# Antibody Fv variants at a helical surface of aq_532

The target was the uncharacterized protein aq_532 from Aquifex aeolicus, and the binder was an antibody Fv.

Target sequence: SDYLLRAESLFSQLKDANAKEETPYLYGKVKGYYEAIKLYAVEYKEDRIKTLFTLMSKNTKKAVRGAYTEREPLTELITFEPRVYFEEYCDGIMDECFYEKHYEKEKFIELVDYFSLKRRVEFLRNHEGKYCAPFDFGMAEALFNAVSLELMQEKPDEKVLIALREKLEPILVMAEEKLRYAMKKELPCYRNRLSEHIGYWKP

Starting Fv: VH: QVTLKESGPTLVKPTQTLTLTCTFSGFSLSTFGVGVAWIRQPPGKALEWLADIFWDDDTDYYPALKNRLTITKDTSKNQVVLTMTNMDPVDTATYYCARIEAHYDAQGPFDYWGQGTLVTVSS VL: EIVLTQSPDFQSVTPKEKVTITCRASQSIGNHIHWYQQKPDQYPKLLIKYASDSTSGVPSRFSGSGSGTDFTLTINSLEAEDAATYYCQQSYKLPWTFGQGTKVEIK

Folding the sequences together gives this model.
Amino acid sequence: SDYLLRAESLFSQLKDANAKEETPYLYGKVKGYYEAIKLYAVEYKEDRIKTLFTLMSKNTKKAVRGAYTEREPLTELITFEPRVYFEEYCDGIMDECFYEKHYEKEKFIELVDYFSLKRRVEFLRNHEGKYCAPFDFGMAEALFNAVSLELMQEKPDEKVLIALREKLEPILVMAEEKLRYAMKKELPCYRNRLSEHIGYWKP
Amino acid sequence: QVTLKESGPTLVKPTQTLTLTCTFSGFSLSTFGVGVAWIRQPPGKALEWLADIFWDDDTDYYPALKNRLTITKDTSKNQVVLTMTNMDPVDTATYYCARIEAHYDAQGPFDYWGQGTLVTVSS
Amino acid sequence: EIVLTQSPDFQSVTPKEKVTITCRASQSIGNHIHWYQQKPDQYPKLLIKYASDSTSGVPSRFSGSGSGTDFTLTINSLEAEDAATYYCQQSYKLPWTFGQGTKVEIK
């Protein structure tokens, strides 16, 4: 009911802790959940708002704690794992049968290009996105989690999915550009934390 | 109906380790957003938060006591356990466990409390 | 850590009169204050959350107000069963802290 007011009050805690500068990844994540809550508030979807507020509140607690203790861990990544089923297709002319792979909620998965989003977020997460593009990566991760949570609903809301994707795409692009630049220039955020590159394969 | 109950020894000697168990019913710590905290109250004094643990294993401890405290959970038994090392007479208090409902704020309030158990530390 | 200072420490009040208890935070904490009632030999019970939100089953005579550093718990018309110690608690910054308590007795 007054979740927006409570969400806004959490930013006072973040400001006092200087979380934007001290824990920019977690600050970005809190901001991302806040943006998602605002989308759901327009539609009065209280159950969705409760879940997002819990995540926002938890990440705020960690950001404030991290700002005072100089620690900033990665937090939750929520992925939707759709069930897979196969449809038999037989070509009567060729007398051959094939099995087509299909996903539950395939229409919604395609609407937001979910598997592409998942790969892009996971790439940032596994390749120093937290250090090279902390704010943008955190915000993108939270918005991606909101997409996953909506896809987990029995009846996903197409309008919300589109709105979430529209907010997510430019932030994700910015995070990817910052990481690519850091990798190309071997900036300290990447070089000092370099892991084995062969762990990420291009399609 | 939500209930919580503390159990463990009521008398410990200085330097011993205290282990307290919170057994609860009417909710599960596997439920999204739920946490359980330990709070103590020395006789005639104010309440002191000690530690909490959430459904996702996130934990926090009172900083001055961090090296003496460990909080763990057993979700299948609906239990949360607090271990406090190197007990001292100043640790004499009633120890409570309480539920945290994270739907409003993962940082408190404590909406359901156990009856408490008095732990006396003396030589 | 954030210190919560309650006033008064003790209050003896005639039945049906208004009780006012204050809680002052050592820094601004927005509305992240909660109030508990602890009757003699009982565990605490949550009365008010987020400065002014009452909880289920709490009589309407209890109300909370304030923001920032100054918060108030009000009992409009004191009943005999309201004799208790009242605590404020902040959830703004770790460690979570409580006020020292205010004992309310029936005169």

Residues are numbered sequentially along each chain shown, not by an antibody convention. Every structure and outcome here was computed, and none rests on a measurement.

The site was helical and rich in basic residues. In the starting model, heavy-chain CDR-H2 aspartates paired with target Lys58, Lys61 and Arg65, while CDR-H1 and CDR-H3 met the surface around target Thr54. The light chain reached target Arg6, Ser9 and Gln13.

## CDR-L1 and target Ser9

The first mutant carried light-chain p.His32Trp, replacing a histidine that hydrogen-bonded to target Ser9. It was predicted to bind far more weakly than the starting design. No reliable pose emerged, possibly because the indole was too bulky for this spot.

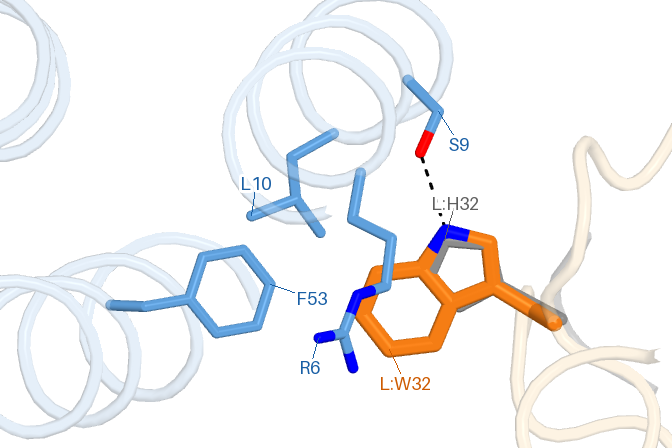
Light-chain p.His32Trp, with the old side chain in gray, the new one in orange, and target Arg6, Ser9, Leu10 and Phe53 in blue. Throughout, dashed lines are the polar contacts of just the one model drawn; a bond that most other predictions lack is treated as absent in the text.

Light-chain p.His32Arg replaced the same partner of target Ser9. This mutant was far inferior to the start by the score, and its placement was uncertain. A long, positive side chain may have been poorly suited to the neighborhood of target Arg6.

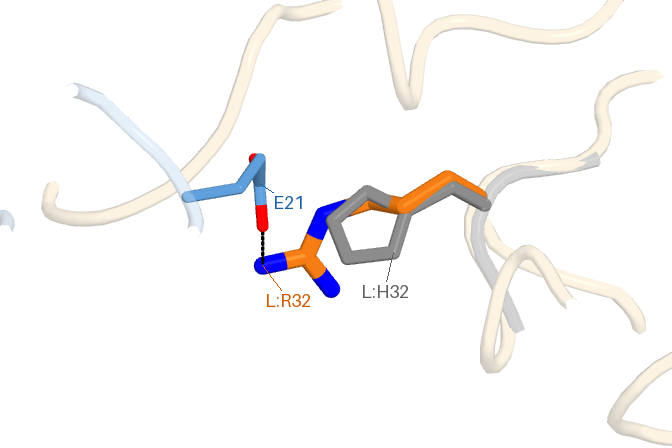
Light-chain p.His32Arg, shown with target Glu21.

Light-chain p.His32Tyr exchanged that hydrogen-bonding imidazole for a phenol. The mutation was predicted to strengthen binding and gave the best design so far. The tyrosine rested against target Ser9, suggesting that its ring fitted this surface well. Target Lys61 switched its salt bridge from heavy-chain Asp52 to Asp58 and gained contact with light-chain Leu94. Light-chain Tyr92 and Lys93 lost their packing against target Ser12 and Tyr68, respectively.

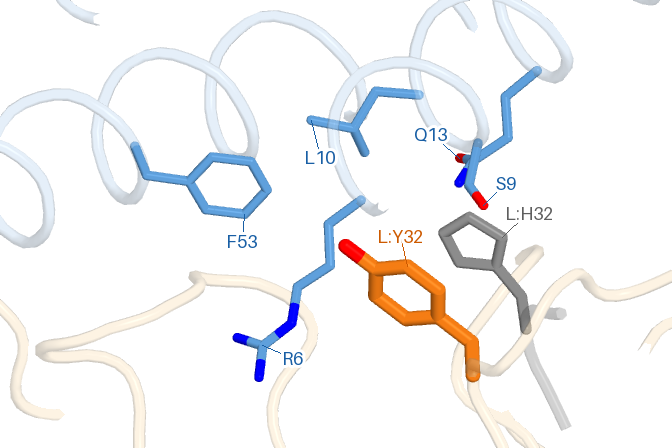
Light-chain p.His32Tyr, shown with target Arg6, Ser9, Leu10 and Gln13.

## CDR-H2 and the light-chain loops

On the light-chain Tyr32 background, heavy-chain p.Phe54Lys was combined with heavy-chain p.Asp60Tyr. The phenylalanine had only grazed target Lys61, whereas the aspartate had formed salt bridges with target Lys61 and Arg65. The pair was predicted to weaken binding greatly, and the complex could not be modelled with confidence. Adding a positive charge and removing a negative one probably suited this basic patch badly, although the two effects were not separated.

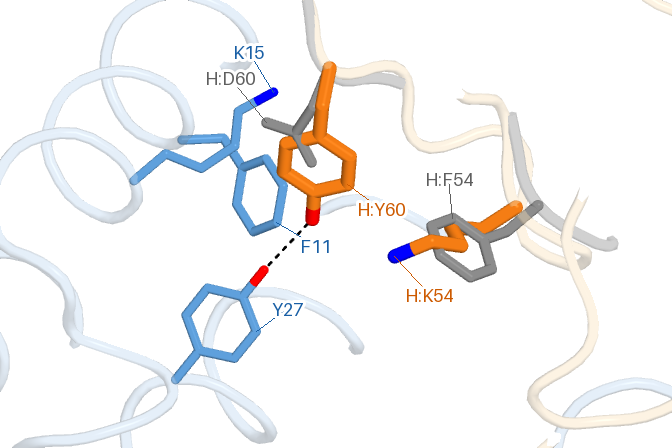
Heavy-chain p.Phe54Lys and p.Asp60Tyr, shown with target Phe11, Lys15 and Tyr27.

Light-chain p.Tyr50Arg altered a CDR-L2 ring that lay against target Arg6. By the score, the mutant was far inferior to the best design so far. It had no dependable pose, perhaps because a surface that supported the target arginine had become a like charge.

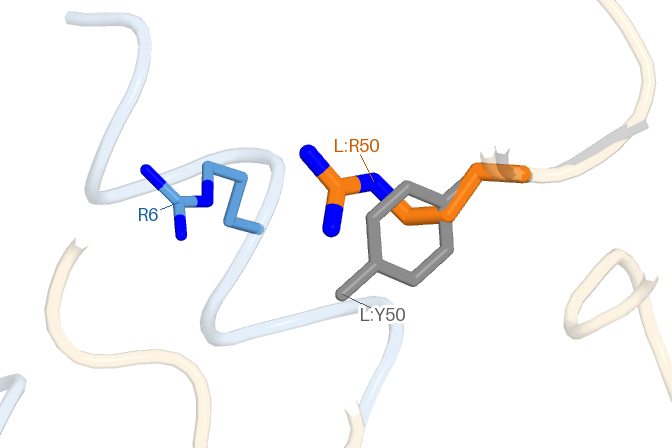
Light-chain p.Tyr50Arg, shown with target Arg6.

The next mutant joined heavy-chain p.Asp60Trp to light-chain p.Leu94Gln. The aspartate had bridged target Lys61 and Arg65, and the CDR-L3 leucine had leaned on that same lysine. Much weaker binding was predicted, with no trustworthy arrangement of the partners. Lost charge pairing, added bulk or reduced nonpolar contact could each have contributed.

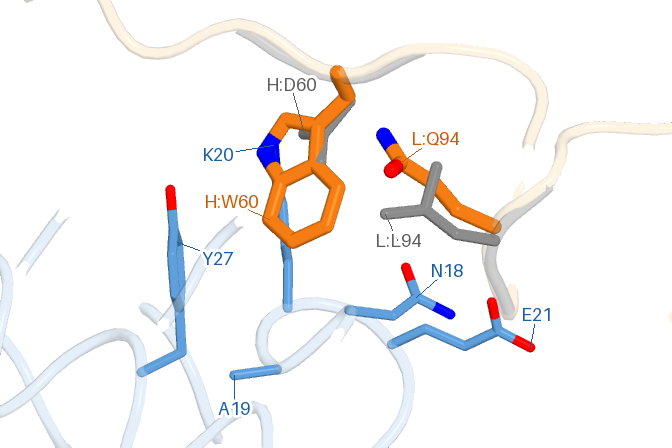
Heavy-chain p.Asp60Trp and light-chain p.Leu94Gln, shown with target Asn18, Lys20, Glu21 and Tyr27.

Heavy-chain p.Phe54Tyr and p.Thr59Glu changed residues in marginal contact with target Lys61 and Arg65, respectively. The mutant was superior by the score, and both mutations were carried forward. The tyrosine packed against target Lys58 and hydrogen-bonded to Lys61, while the glutamate only brushed target Arg65. Light-chain Lys93 also regained contact with target Tyr68. The tyrosine's new contacts and the extra negative charge near a basic surface were both plausible causes, but neither mutation was tested alone.

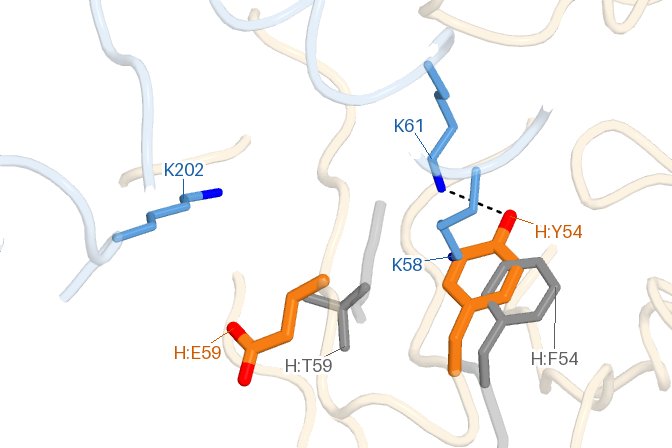
Heavy-chain p.Phe54Tyr and p.Thr59Glu, shown with target Lys58, Lys61 and Lys202.

Heavy-chain p.Asp60Asn put an amide in place of the carboxylate that paired with target Lys61 and Arg65. It was predicted to weaken binding sharply and left the pose unresolved. Because asparagine is nearly the same size as aspartate, the result pointed to a need for the charge, consistent with both earlier mutants that lacked it.

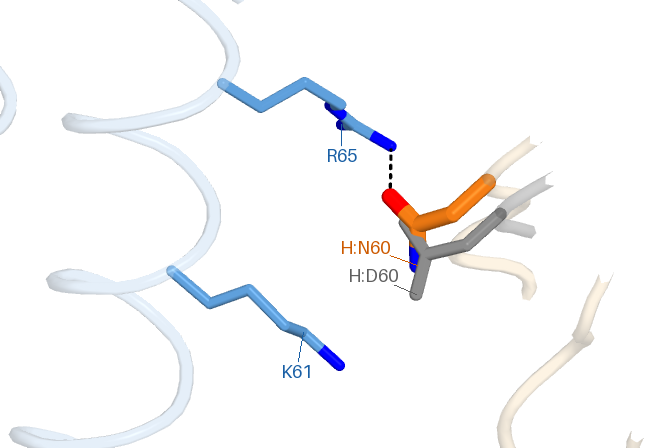
Heavy-chain p.Asp60Asn, shown with target Lys61 and Arg65.

Heavy-chain p.Tyr54Trp replaced the ring that lay along target Lys58 and hydrogen-bonded to Lys61. The mutant was far inferior by the score, and its contacts could not be assigned reliably. Tryptophan may have been too large for a space that accepted phenylalanine and tyrosine.

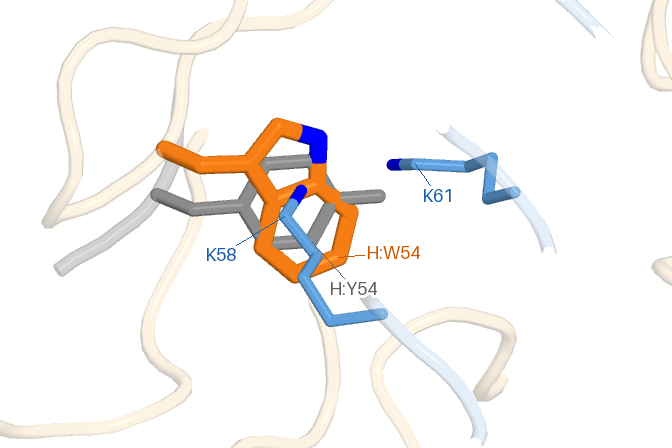
Heavy-chain p.Tyr54Trp, shown with target Lys58 and Lys61.

At the adjacent position, heavy-chain p.Trp55Gln exchanged an indole that covered target Thr54 and Lys58. This Fv was predicted to bind much more weakly and found no convincing placement. Glutamine probably could not supply a comparably broad surface for the threonine and the lysine's hydrocarbon stem.

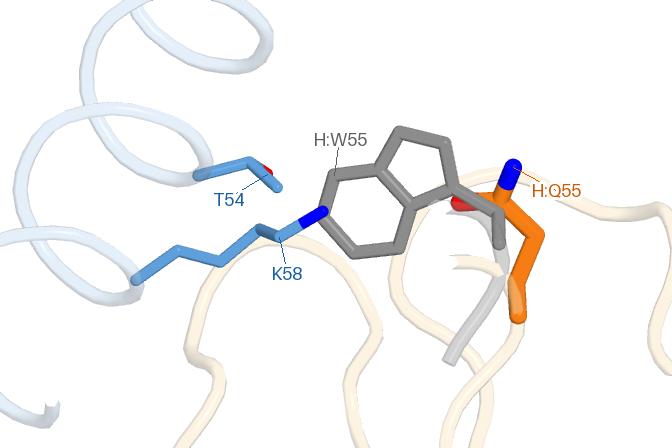
Heavy-chain p.Trp55Gln, shown with target Thr54 and Lys58.

Back in CDR-L1, light-chain p.Tyr32Phe removed the hydroxyl from the ring resting on target Ser9. The mutation was predicted to weaken binding greatly, and the model lost its well-defined pose. This implied a role for the hydroxyl, although the tyrosine's modelled packing contact did not explain it.

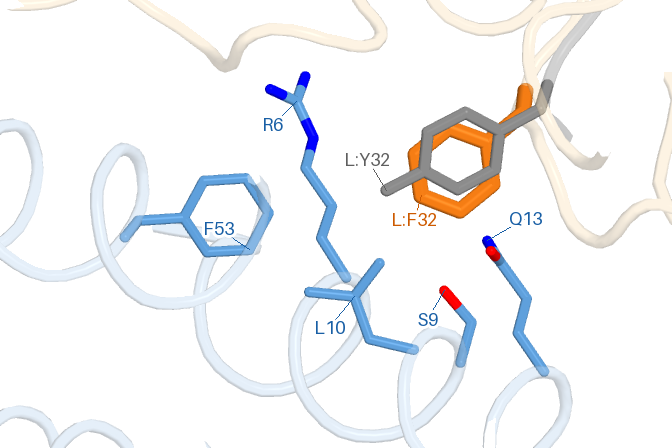
Light-chain p.Tyr32Phe, shown with target Arg6, Ser9, Leu10 and Gln13.

## The heavy-chain loops from target Lys50 to Arg65

Heavy-chain p.His103Tyr changed a CDR-H3 residue whose backbone hydrogen-bonded to target Thr54. The mutant was predicted to bind far more tightly and became the best design so far. The new ring packed against target Lys50. Heavy-chain Tyr104 gained a hydrogen bond to target Asp2 and contact with Phe53, and heavy-chain Asp58 settled against target Lys58. In exchange, heavy-chain Asp105 lost its contacts with target Phe53 and Ser57, and light-chain Tyr50 no longer packed against target Arg6. The benefit may have come from aromatic packing along the lysine together with this rearrangement.

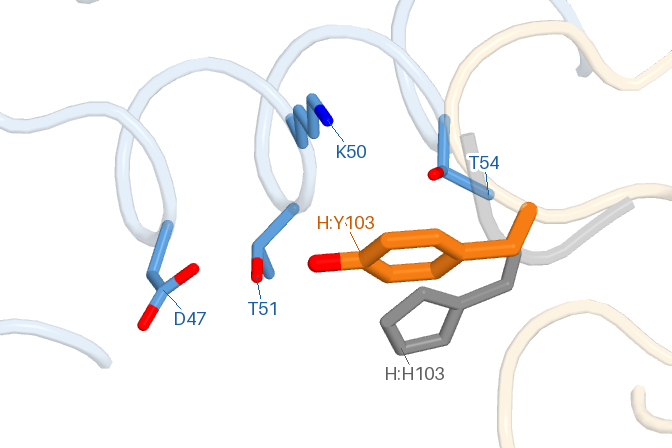
Heavy-chain p.His103Tyr, shown with target Asp47, Lys50, Thr51 and Thr54.

Heavy-chain p.Asp58Ser replaced a CDR-H2 residue that formed salt bridges with target Lys58, Lys61 and Arg65 and lay against Lys58 and Lys62. By the score it was far inferior, and no reliable complex was obtained. A short, neutral serine presumably left the clustered positive charges less well compensated.

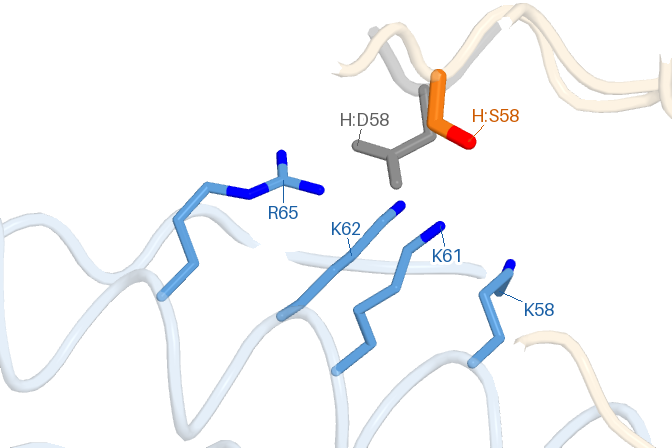
Heavy-chain p.Asp58Ser, shown with target Lys58, Lys61, Lys62 and Arg65.

Heavy-chain p.Phe32Trp enlarged the CDR-H1 ring seated on target Thr51, Thr54 and Leu55. It was predicted to weaken binding by a wide margin. The tryptophan kept those partners, and backbone hydrogen bonds appeared from heavy-chain Glu59 to target Arg65 and from heavy-chain Ala102 and Tyr103 to target Thr54. However, heavy-chain Tyr54 and Trp55 both lost their packing against target Lys58, and the latter also left target Thr54. The larger ring may have kept its seat at the expense of these CDR-H2 aromatics.

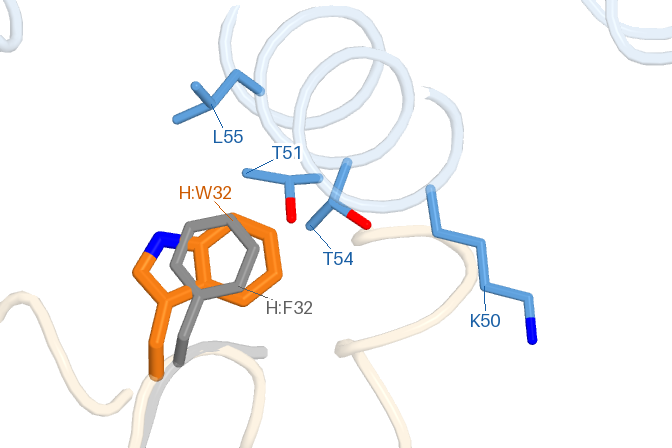
Heavy-chain p.Phe32Trp, shown with target Lys50, Thr51, Thr54 and Leu55.

Heavy-chain p.Tyr104Glu replaced a CDR-H3 tyrosine that hydrogen-bonded to target Asp2, packed against Arg6, Lys50 and Phe53, and used its backbone to bond with target Thr54. Predicted binding was essentially unchanged, and the tyrosine was retained. The glutamate preserved the backbone bonds and the packing against target Lys50, formed salt bridges with target Arg6 and Lys50, and hydrogen-bonded to target Tyr3. Heavy-chain Asp105 and light-chain Lys93 gained contact with target Phe53 and Val64, respectively. Charge pairing apparently made up for the lost ring.

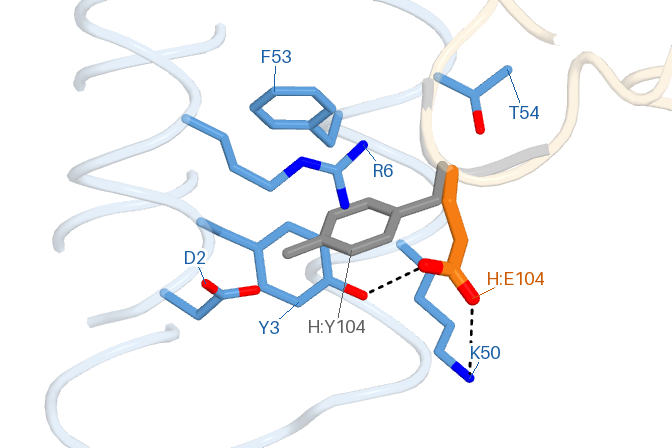
Heavy-chain p.Tyr104Glu, shown with target Asp2, Tyr3, Arg6, Lys50, Phe53 and Thr54.

## The whole interface

The best design overall carried light-chain p.His32Tyr and heavy-chain p.Phe54Tyr, p.Thr59Glu and p.His103Tyr. It was predicted to bind far more tightly than the start, through a confidently modelled interface.

Final Fv: VH: QVTLKESGPTLVKPTQTLTLTCTFSGFSLSTFGVGVAWIRQPPGKALEWLADIYWDDDEDYYPALKNRLTITKDTSKNQVVLTMTNMDPVDTATYYCARIEAYYDAQGPFDYWGQGTLVTVSS VL: EIVLTQSPDFQSVTPKEKVTITCRASQSIGNYIHWYQQKPDQYPKLLIKYASDSTSGVPSRFSGSGSGTDFTLTINSLEAEDAATYYCQQSYKLPWTFGQGTKVEIK

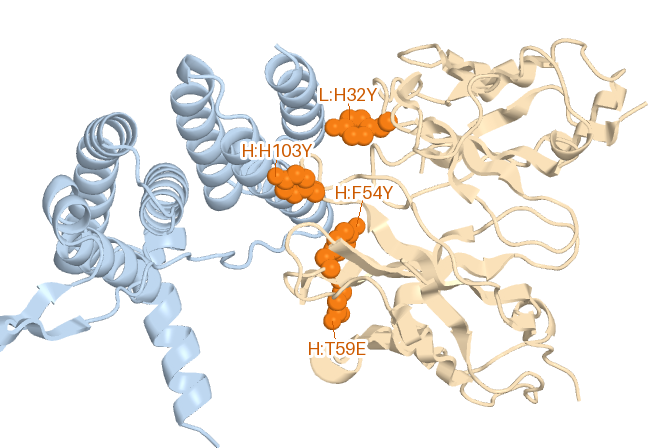
The final complex, with the target in pale blue, the binder in pale orange and the side chains that differ from the start as orange spheres.

The predictions favored acidic and aromatic side chains against this target's lysines and arginines. Heavy-chain Asp58 and Asp60 supplied negative charge to the patch formed by target Lys58, Lys61 and Arg65. Heavy-chain Tyr54, introduced together with Glu59, joined heavy-chain Trp55 against target Lys58. The preferred rings elsewhere were heavy-chain Tyr103 at target Lys50, heavy-chain Phe32 at target Thr51, Thr54 and Leu55, and light-chain Tyr32, with its hydroxyl, at target Ser9. Heavy-chain position 104 accepted either tyrosine or glutamate.

The predictions disfavored neutralizing either of those aspartates, replacing heavy-chain Trp55 with glutamine, and placing arginine at light-chain position 32 or 50. They also argued against extra bulk where a single ring already fitted, since tryptophan fared poorly at light-chain position 32 and heavy-chain positions 32 and 54.